A phenylalanine on a loop marked one end of the binding site on the target, a nuclear transport factor 2 family protein from Thiomicrorhabdus. From there, a largely hydrophobic surface ran across neighbouring helices and strands.

Target sequence: MTERPMNDPNPLPTEASSAHPIDYAVQLQHYIEAFENLSEATLQNQLALLFDANVVFKDPFNCVTGKAETLHIFQHMFATLEQPQFKVTHRALDGHIGFINWVFQFRLQPNKPVNAIEGMSRVQFNQRGLVTEHVDFWDAGAEVYAKVPLLGWGIRQVAKRLSAQ

Starting minibinder, 68 residues: MRKSVEEELEEVFDEARQGLRLLAWVLGLVRNSSNPEARREFEEALRAFAEAVVERIADVLLDALRRS

This is the structural model for those sequences.
């Protein structure tokens, strides 16, 4: 059923509620903003509202299905890292598929230097503009394990000695 | 000014705490993994980290003993 202009005695049934196809560029912008504004306070009232109930979220280690399972990833992030923050550096769109380059920053303790992980995501929207799939692409070895204190230093010291020989 | 043994140990503990926080985050990513390589990499990293921490503590304490 469509709304009709006041002076139109027999308007077409295609009015307002179905006349606005999803603008995926707007949806991608909203998603980027939700990540860039992400906090424990906004997780449920901003980011969560953008996921389809059956969203699939993948990273280099695993794949989860469902909104609750996906939100748990971010709850865990806030529980274990200090001041985690995303910054999107580039974006592209191909129909209902978005691509973003980002930097993820965090501290390991409140007064310690910022660490940064660079990655990319492919994001799929459905016809209601909700995210149905989010796939992260980043290198766990180079971006994460090399940043573990003592471990990364020790490995690099051995590599340096071998290279100098 | 030379650091006391206590100051040197506190630095090691501080680095270990940071390492454990990062490894705890990684654990959350890996624990549901069906990829055996990701699990092996995490296990290897954890074991190497634990060894590095213990070795650093021992180095501090043995150096202090040799100076007495």
């Amino acid at each position: 059923m469509t709304e009709r202009p006041m002076n139109d005695p027999n308007p077409l049934p295609t009015e307002a509620s179905s006349a606005h196809p999803i603008d995926y560029a707007v949806q991608l912008q909203h998603y980027i903003e939700a990540f860039e504004n992400l906090s424990e306070a906004t997780l449920q009232n901003q980011l969560a509202l953008l996921f389809d109930a059956n969203v699939v979220f993948k990273d280099p280690f695993n794949c989860v299905t469902g909104k609750a399972e996906t939100l748990h990833i971010f709850q865990h992030m806030f529980a274990t890292l200090e001041q985690p923050q995303f910054k999107v550096t580039h974006r592209a769109l191909d129909g209902h598929i978005g691509f973003i380059n980002w930097v993820f920053q965090f501290r390991l303790q409140p007064n310690k230097p910022v660490n940064a992980i660079e990655g990319m995501s492919r994001v799929q929207f459905n016809q209601r503009g909700l995210v149905t799939e989010h796939v992260d692409f980043w290198d766990a070895g180079a971006e994460v394990y090399a940043k573990v204190p003592l471990l990364g230093w020790g490995i690099r010291q051995v590599a340096k000695r071998l290279s100098a020989q | 000014m030379r650091k006391s043994v206590e100051e040197e140990l506190e630095e090691v503990f501080d680095e270990a705490r940071q390492g454990l926080r990062l490894l705890a985050w990684v654990l959350g990513l890996v624990r549901n993994s069906s990829n055996p390589e990701a699990r092996r990499e995490f296990e290897e990293a954890l074991r190497a980290f634990a060894e590095a921490v213990v070795e650093r503590i021992a180095d501090v304490l043995l150096d202090a003993l040799r100076r007495s």

All structures and binding outcomes here were computed predictions, not measurements.

The binder's first helix laid Leu22, Trp25 and Val26 along this surface and reached that phenylalanine, the target's Phe61. Its second helix covered the target's Tyr145, Val148 and Leu150. Each variant was made from the incumbent, the best design so far.

## Variant 1: L29N

The L29N variant was predicted to be beneficial and became the incumbent. Late in the first helix, asparagine kept leucine's contact with target Phe61 and added a hydrogen bond to target Asn62, suggesting that an amide suited this polar edge.

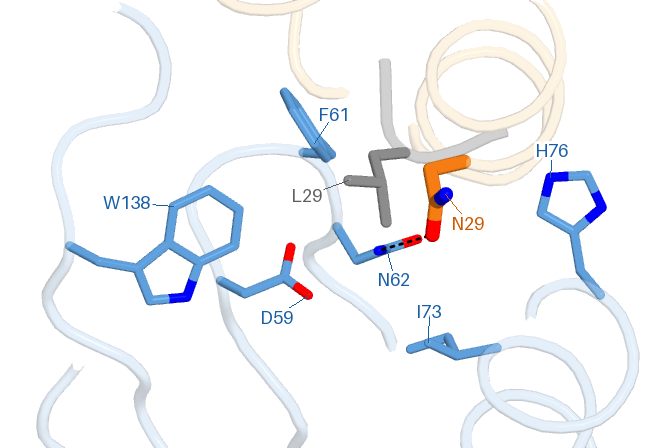
L29N, with the old side chain gray, the new one orange, and target residues including Phe61 and Asn62 blue. Here and below, any dashes link polar atoms that lie close in one sampled model; the text follows the consensus of the predictions, so the two can differ.

## Variant 2: N29D and E55Q

Compared with the incumbent, the binder carrying N29D and E55Q showed a large loss of predicted affinity. Asp29 still bonded to target Asn62 but left Phe61. On the second helix, neutral Gln55 stayed against target Trp153 but lost the salt bridge to Arg161. Either mutation could have been responsible.

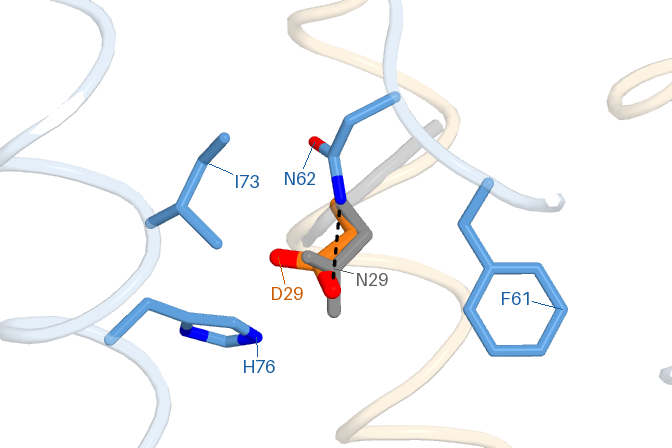
N29D beside target Phe61 and Asn62.

## Variant 3: L22Q and N29R

With L22Q and N29R, predicted binding moved sharply downward. The complex could not be modelled reliably, leaving no new contacts to read. Leu22 had nestled among target Phe106, Leu108, Val144 and Val148, probably a poor home for polar glutamine, though the long Arg29 may also have hurt.

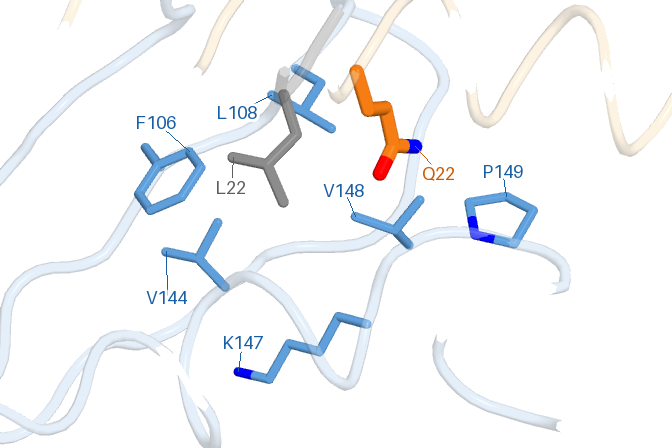
L22Q with target Phe106, Leu108, Val144 and Val148.

## Variant 4: A38Q

The computed verdict on A38Q was detrimental. Early in the second helix, glutamine traded alanine's packing against target Phe61 for a hydrogen bond to the Pro60 backbone. Binder Trp25 also lost Phe61, so the added bulk may have disturbed the fit.

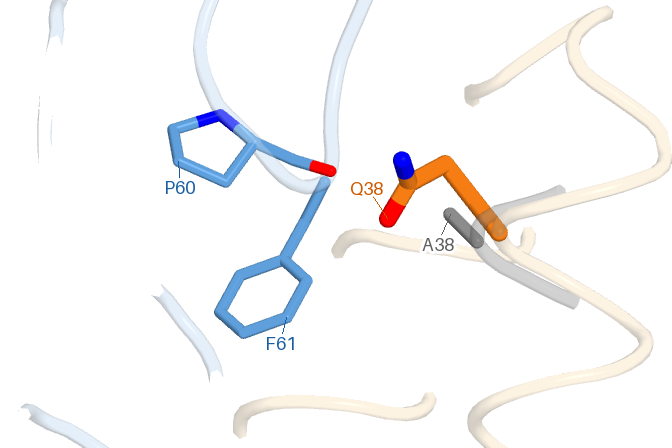
A38Q near target Pro60 and Phe61.

## Variant 5: L22V and F42Y

Against the incumbent, L22V with F42Y lowered the modelled affinity. The shorter valine retained target Leu108 and Val148 but no longer reached Phe106, Val144 or Lys147. That seemed the likelier cause, since either ring at binder position 42 only grazed target Tyr145.

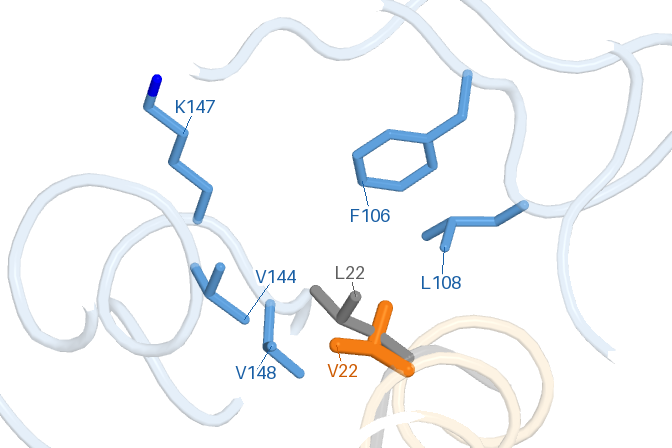
L22V among target Phe106, Leu108, Val144, Lys147 and Val148.

## Variant 6: D14A and L23M

For D14A and L23M, both on the first helix, expected binding went down. Alanine gave up the salt bridge to target Lys112. Methionine kept leucine's target partners, Tyr145 and Val148, but nearby binder residues lost some packing, so both mutations remained suspects.

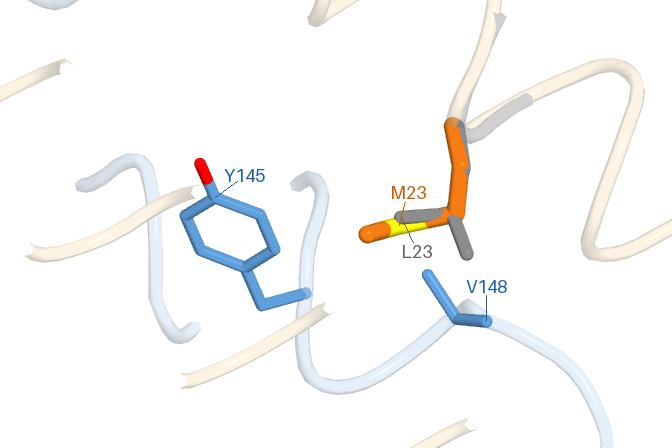
L23M with target Tyr145 and Val148.

## Variant 7: Q18F and E41A

The variant combining Q18F and E41A was predicted to be harmful. Phe18 kept target Pro149 but exchanged Lys112 for Leu108, and binder Asp14 again lost its salt bridge, a plausible cost. Binder position 41 scarcely met target Tyr145 before or after.

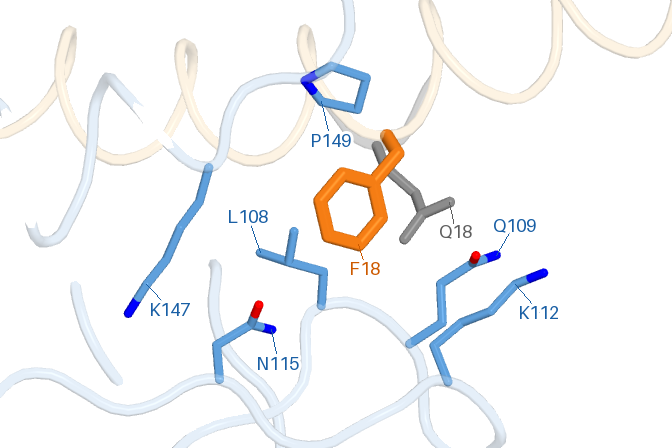
Q18F near target Leu108, Lys112 and Pro149.

## Variant 8: E15M and A45M

Relative to the incumbent, the binder with E15M and A45M gained predicted affinity, and both mutations were carried forward. Met15 lay against target Pro149 and Leu150, as glutamate had, perhaps suiting these nonpolar partners better. On the second helix, Met45 extended beyond alanine's target partner, Tyr145, to Leu151 and Ile155, apparently filling spare room. Neither mutation was tested alone.

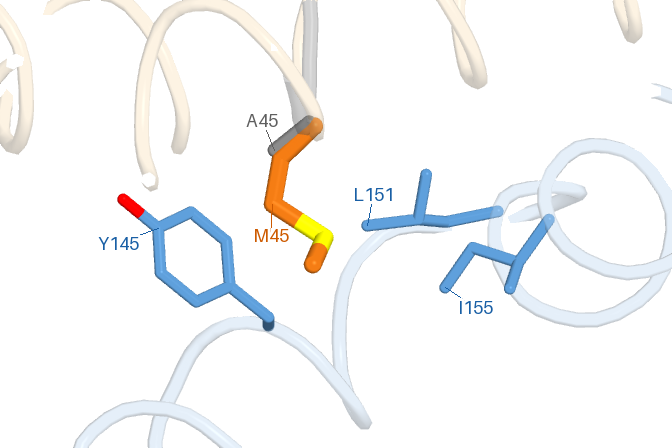
A45M with target Tyr145, Leu151 and Ile155.

## Variant 9: G19I and A52G

G19I and A52G sent computed binding steeply downward. Where glycine had hardly touched the target, Ile19 met Val148, Leu150 and Leu151, yet binder Leu22 and Leu23 lost contacts, as though the first helix had been wedged away. Gly52 also surrendered packing against target Leu150 and may have destabilized the second helix.

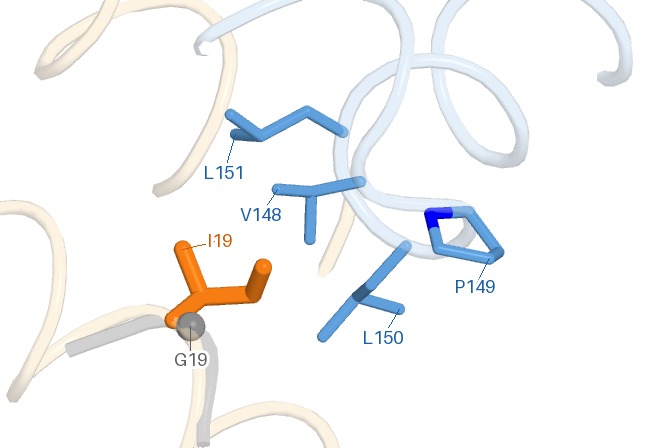
G19I beside target Val148, Pro149, Leu150 and Leu151.

## Variant 10: A38K

The prediction for A38K was unfavorable. Alanine had by now only brushed target Pro60 and Phe61; lysine brushed Pro60 alone, and binder Trp25 lost Phe61. The resemblance to A38Q suggested that long side chains fitted poorly here.

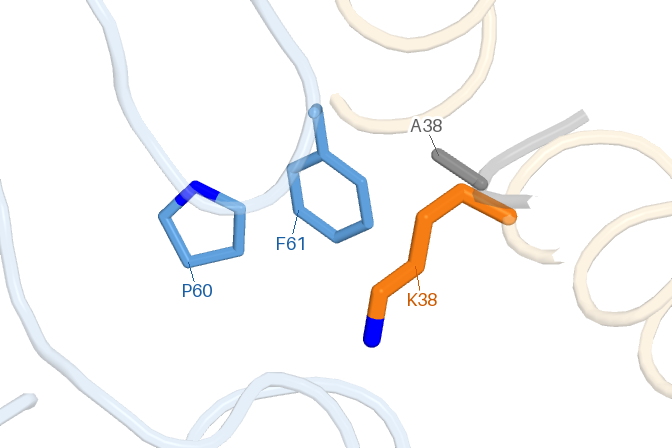
A38K near target Pro60 and Phe61.

## Variant 11: E51D

Compared with the incumbent, the E51D binder showed essentially no change in predicted affinity and was not kept. The shorter acid lost the salt bridge from this second-helix position to target Arg161. That link appeared dispensable, perhaps because binder Glu55 could pair with the same arginine.

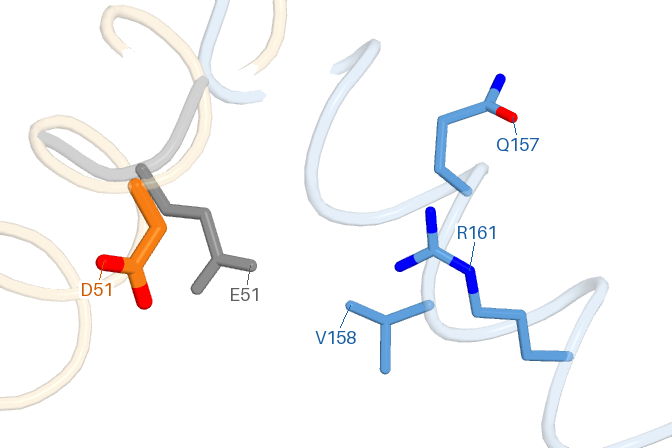
E51D near target Gln157, Val158 and Arg161.

## Variant 12: R17K

With R17K, modelled binding stayed about level, and the incumbent stood. Both side chains were positively charged, and both made only glancing contact with target Gln109 from the first helix.

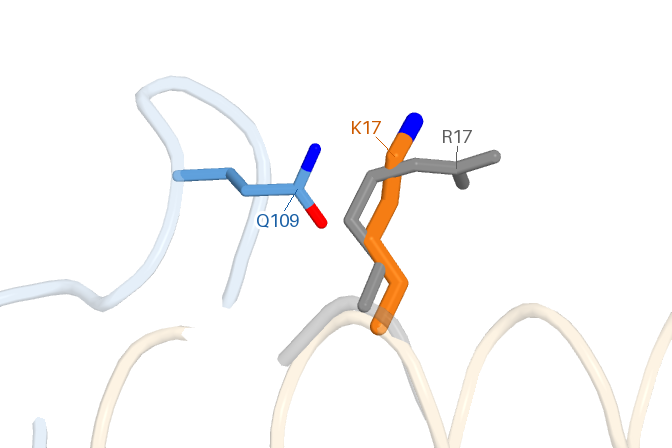
R17K beside target Gln109.

## Variant 13: W25H and N29T

The variant with W25H and N29T was computed to be strongly detrimental. Trp25 had spanned target Phe61, Thr80, Leu81, Phe104, Ile117 and Val144. The smaller histidine hydrogen-bonded to Thr80 but packed only there and against Leu81, while Thr29 kept target Phe61 and lost Asn62. A poorly filled pocket probably mattered, though the two effects were not separated.

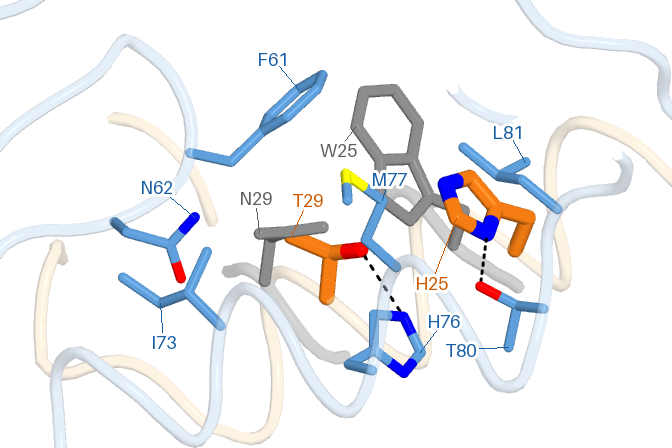
W25H and N29T with target Phe61, Asn62, His76, Thr80 and Leu81.

## Variant 14: M45I

Against the incumbent, the M45I binder lost predicted affinity. Isoleucine held target Tyr145 and Leu151 but fell short of Ile155, suggesting that methionine's length and flexibility counted as well as its hydrophobicity.

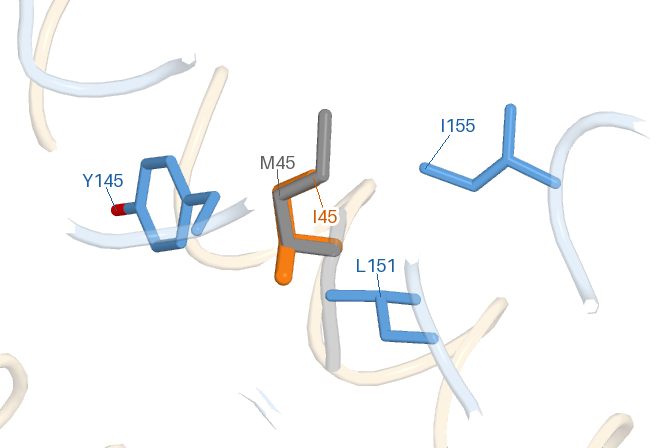
M45I with target Tyr145, Leu151 and Ile155.

## Variant 15: R17E and A48I

With R17E and A48I, expected binding moved upward, and both entered the incumbent. Glu17 hydrogen-bonded to target Gln109, which arginine had merely skimmed. On the second helix, Ile48 kept alanine's contacts with target Gly154 and Ile155 and added Leu151 and Val158. The bond, the broader hydrophobic packing or both may have helped.

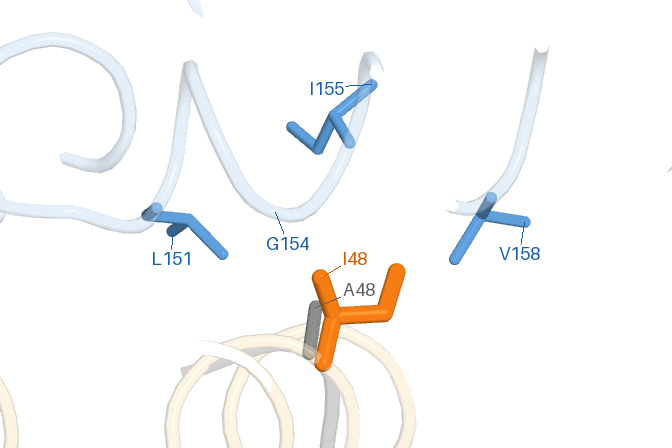
A48I with target Leu151, Gly154, Ile155 and Val158.

## Variant 16: E17R and I48L

The variant pairing E17R with I48L was predicted to be detrimental. Restoring arginine removed the hydrogen bond to target Gln109, and Leu48 only grazed target Leu151 and Ile155. Isoleucine's branching near the backbone seemed the better fit, but the simultaneous reversion left its share uncertain.

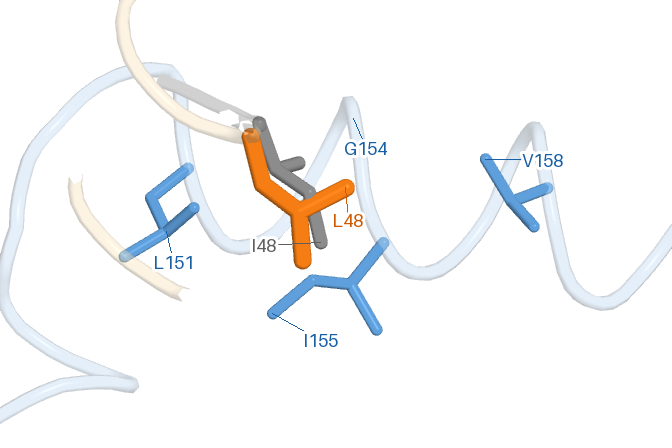
I48L with target Leu151, Gly154, Ile155 and Val158.

## The final design and what the target favored

The best design was variant 15, carrying E15M, R17E, L29N, A45M and A48I. Its interface was confidently modelled, and its predicted binding was far better than that of the starting design.

Final sequence: MRKSVEEELEEVFDMAEQGLRLLAWVLGNVRNSSNPEARREFEEMLRIFAEAVVERIADVLLDALRRS

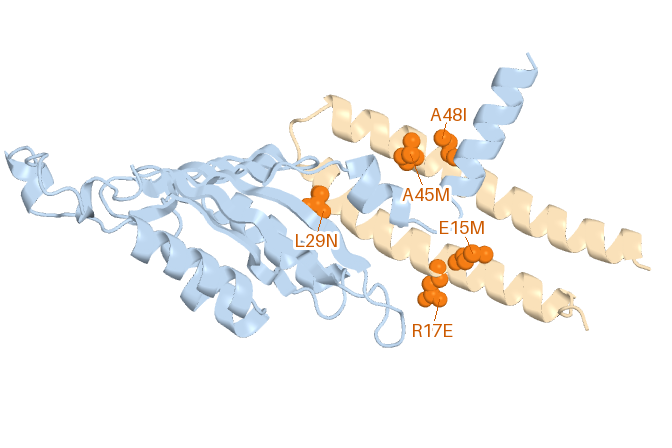
The final complex, with the target pale blue, the binder pale orange, and side chains that differ from the start as orange spheres.

On the binder's first helix, the predictions favored a hydrophobic core: a large aromatic at 25 and a leucine at 22, long enough to reach target Phe106 and Val144. Around it they favored polar partners, most clearly Asn29 for target Asn62 and, on evidence from paired mutations, Asp14 for target Lys112 and Glu17 for target Gln109.

On the second helix, they favored nonpolar side chains shaped to the target's surface from Tyr145 to Val158, with a long methionine at 45 and probably isoleucine at 48. The salt bridge from binder position 51 appeared optional. The predictions argued against long polar side chains at 38 and, less separably, against bulk at 19, glycine at 52, and smaller or more polar residues at 22 and 25.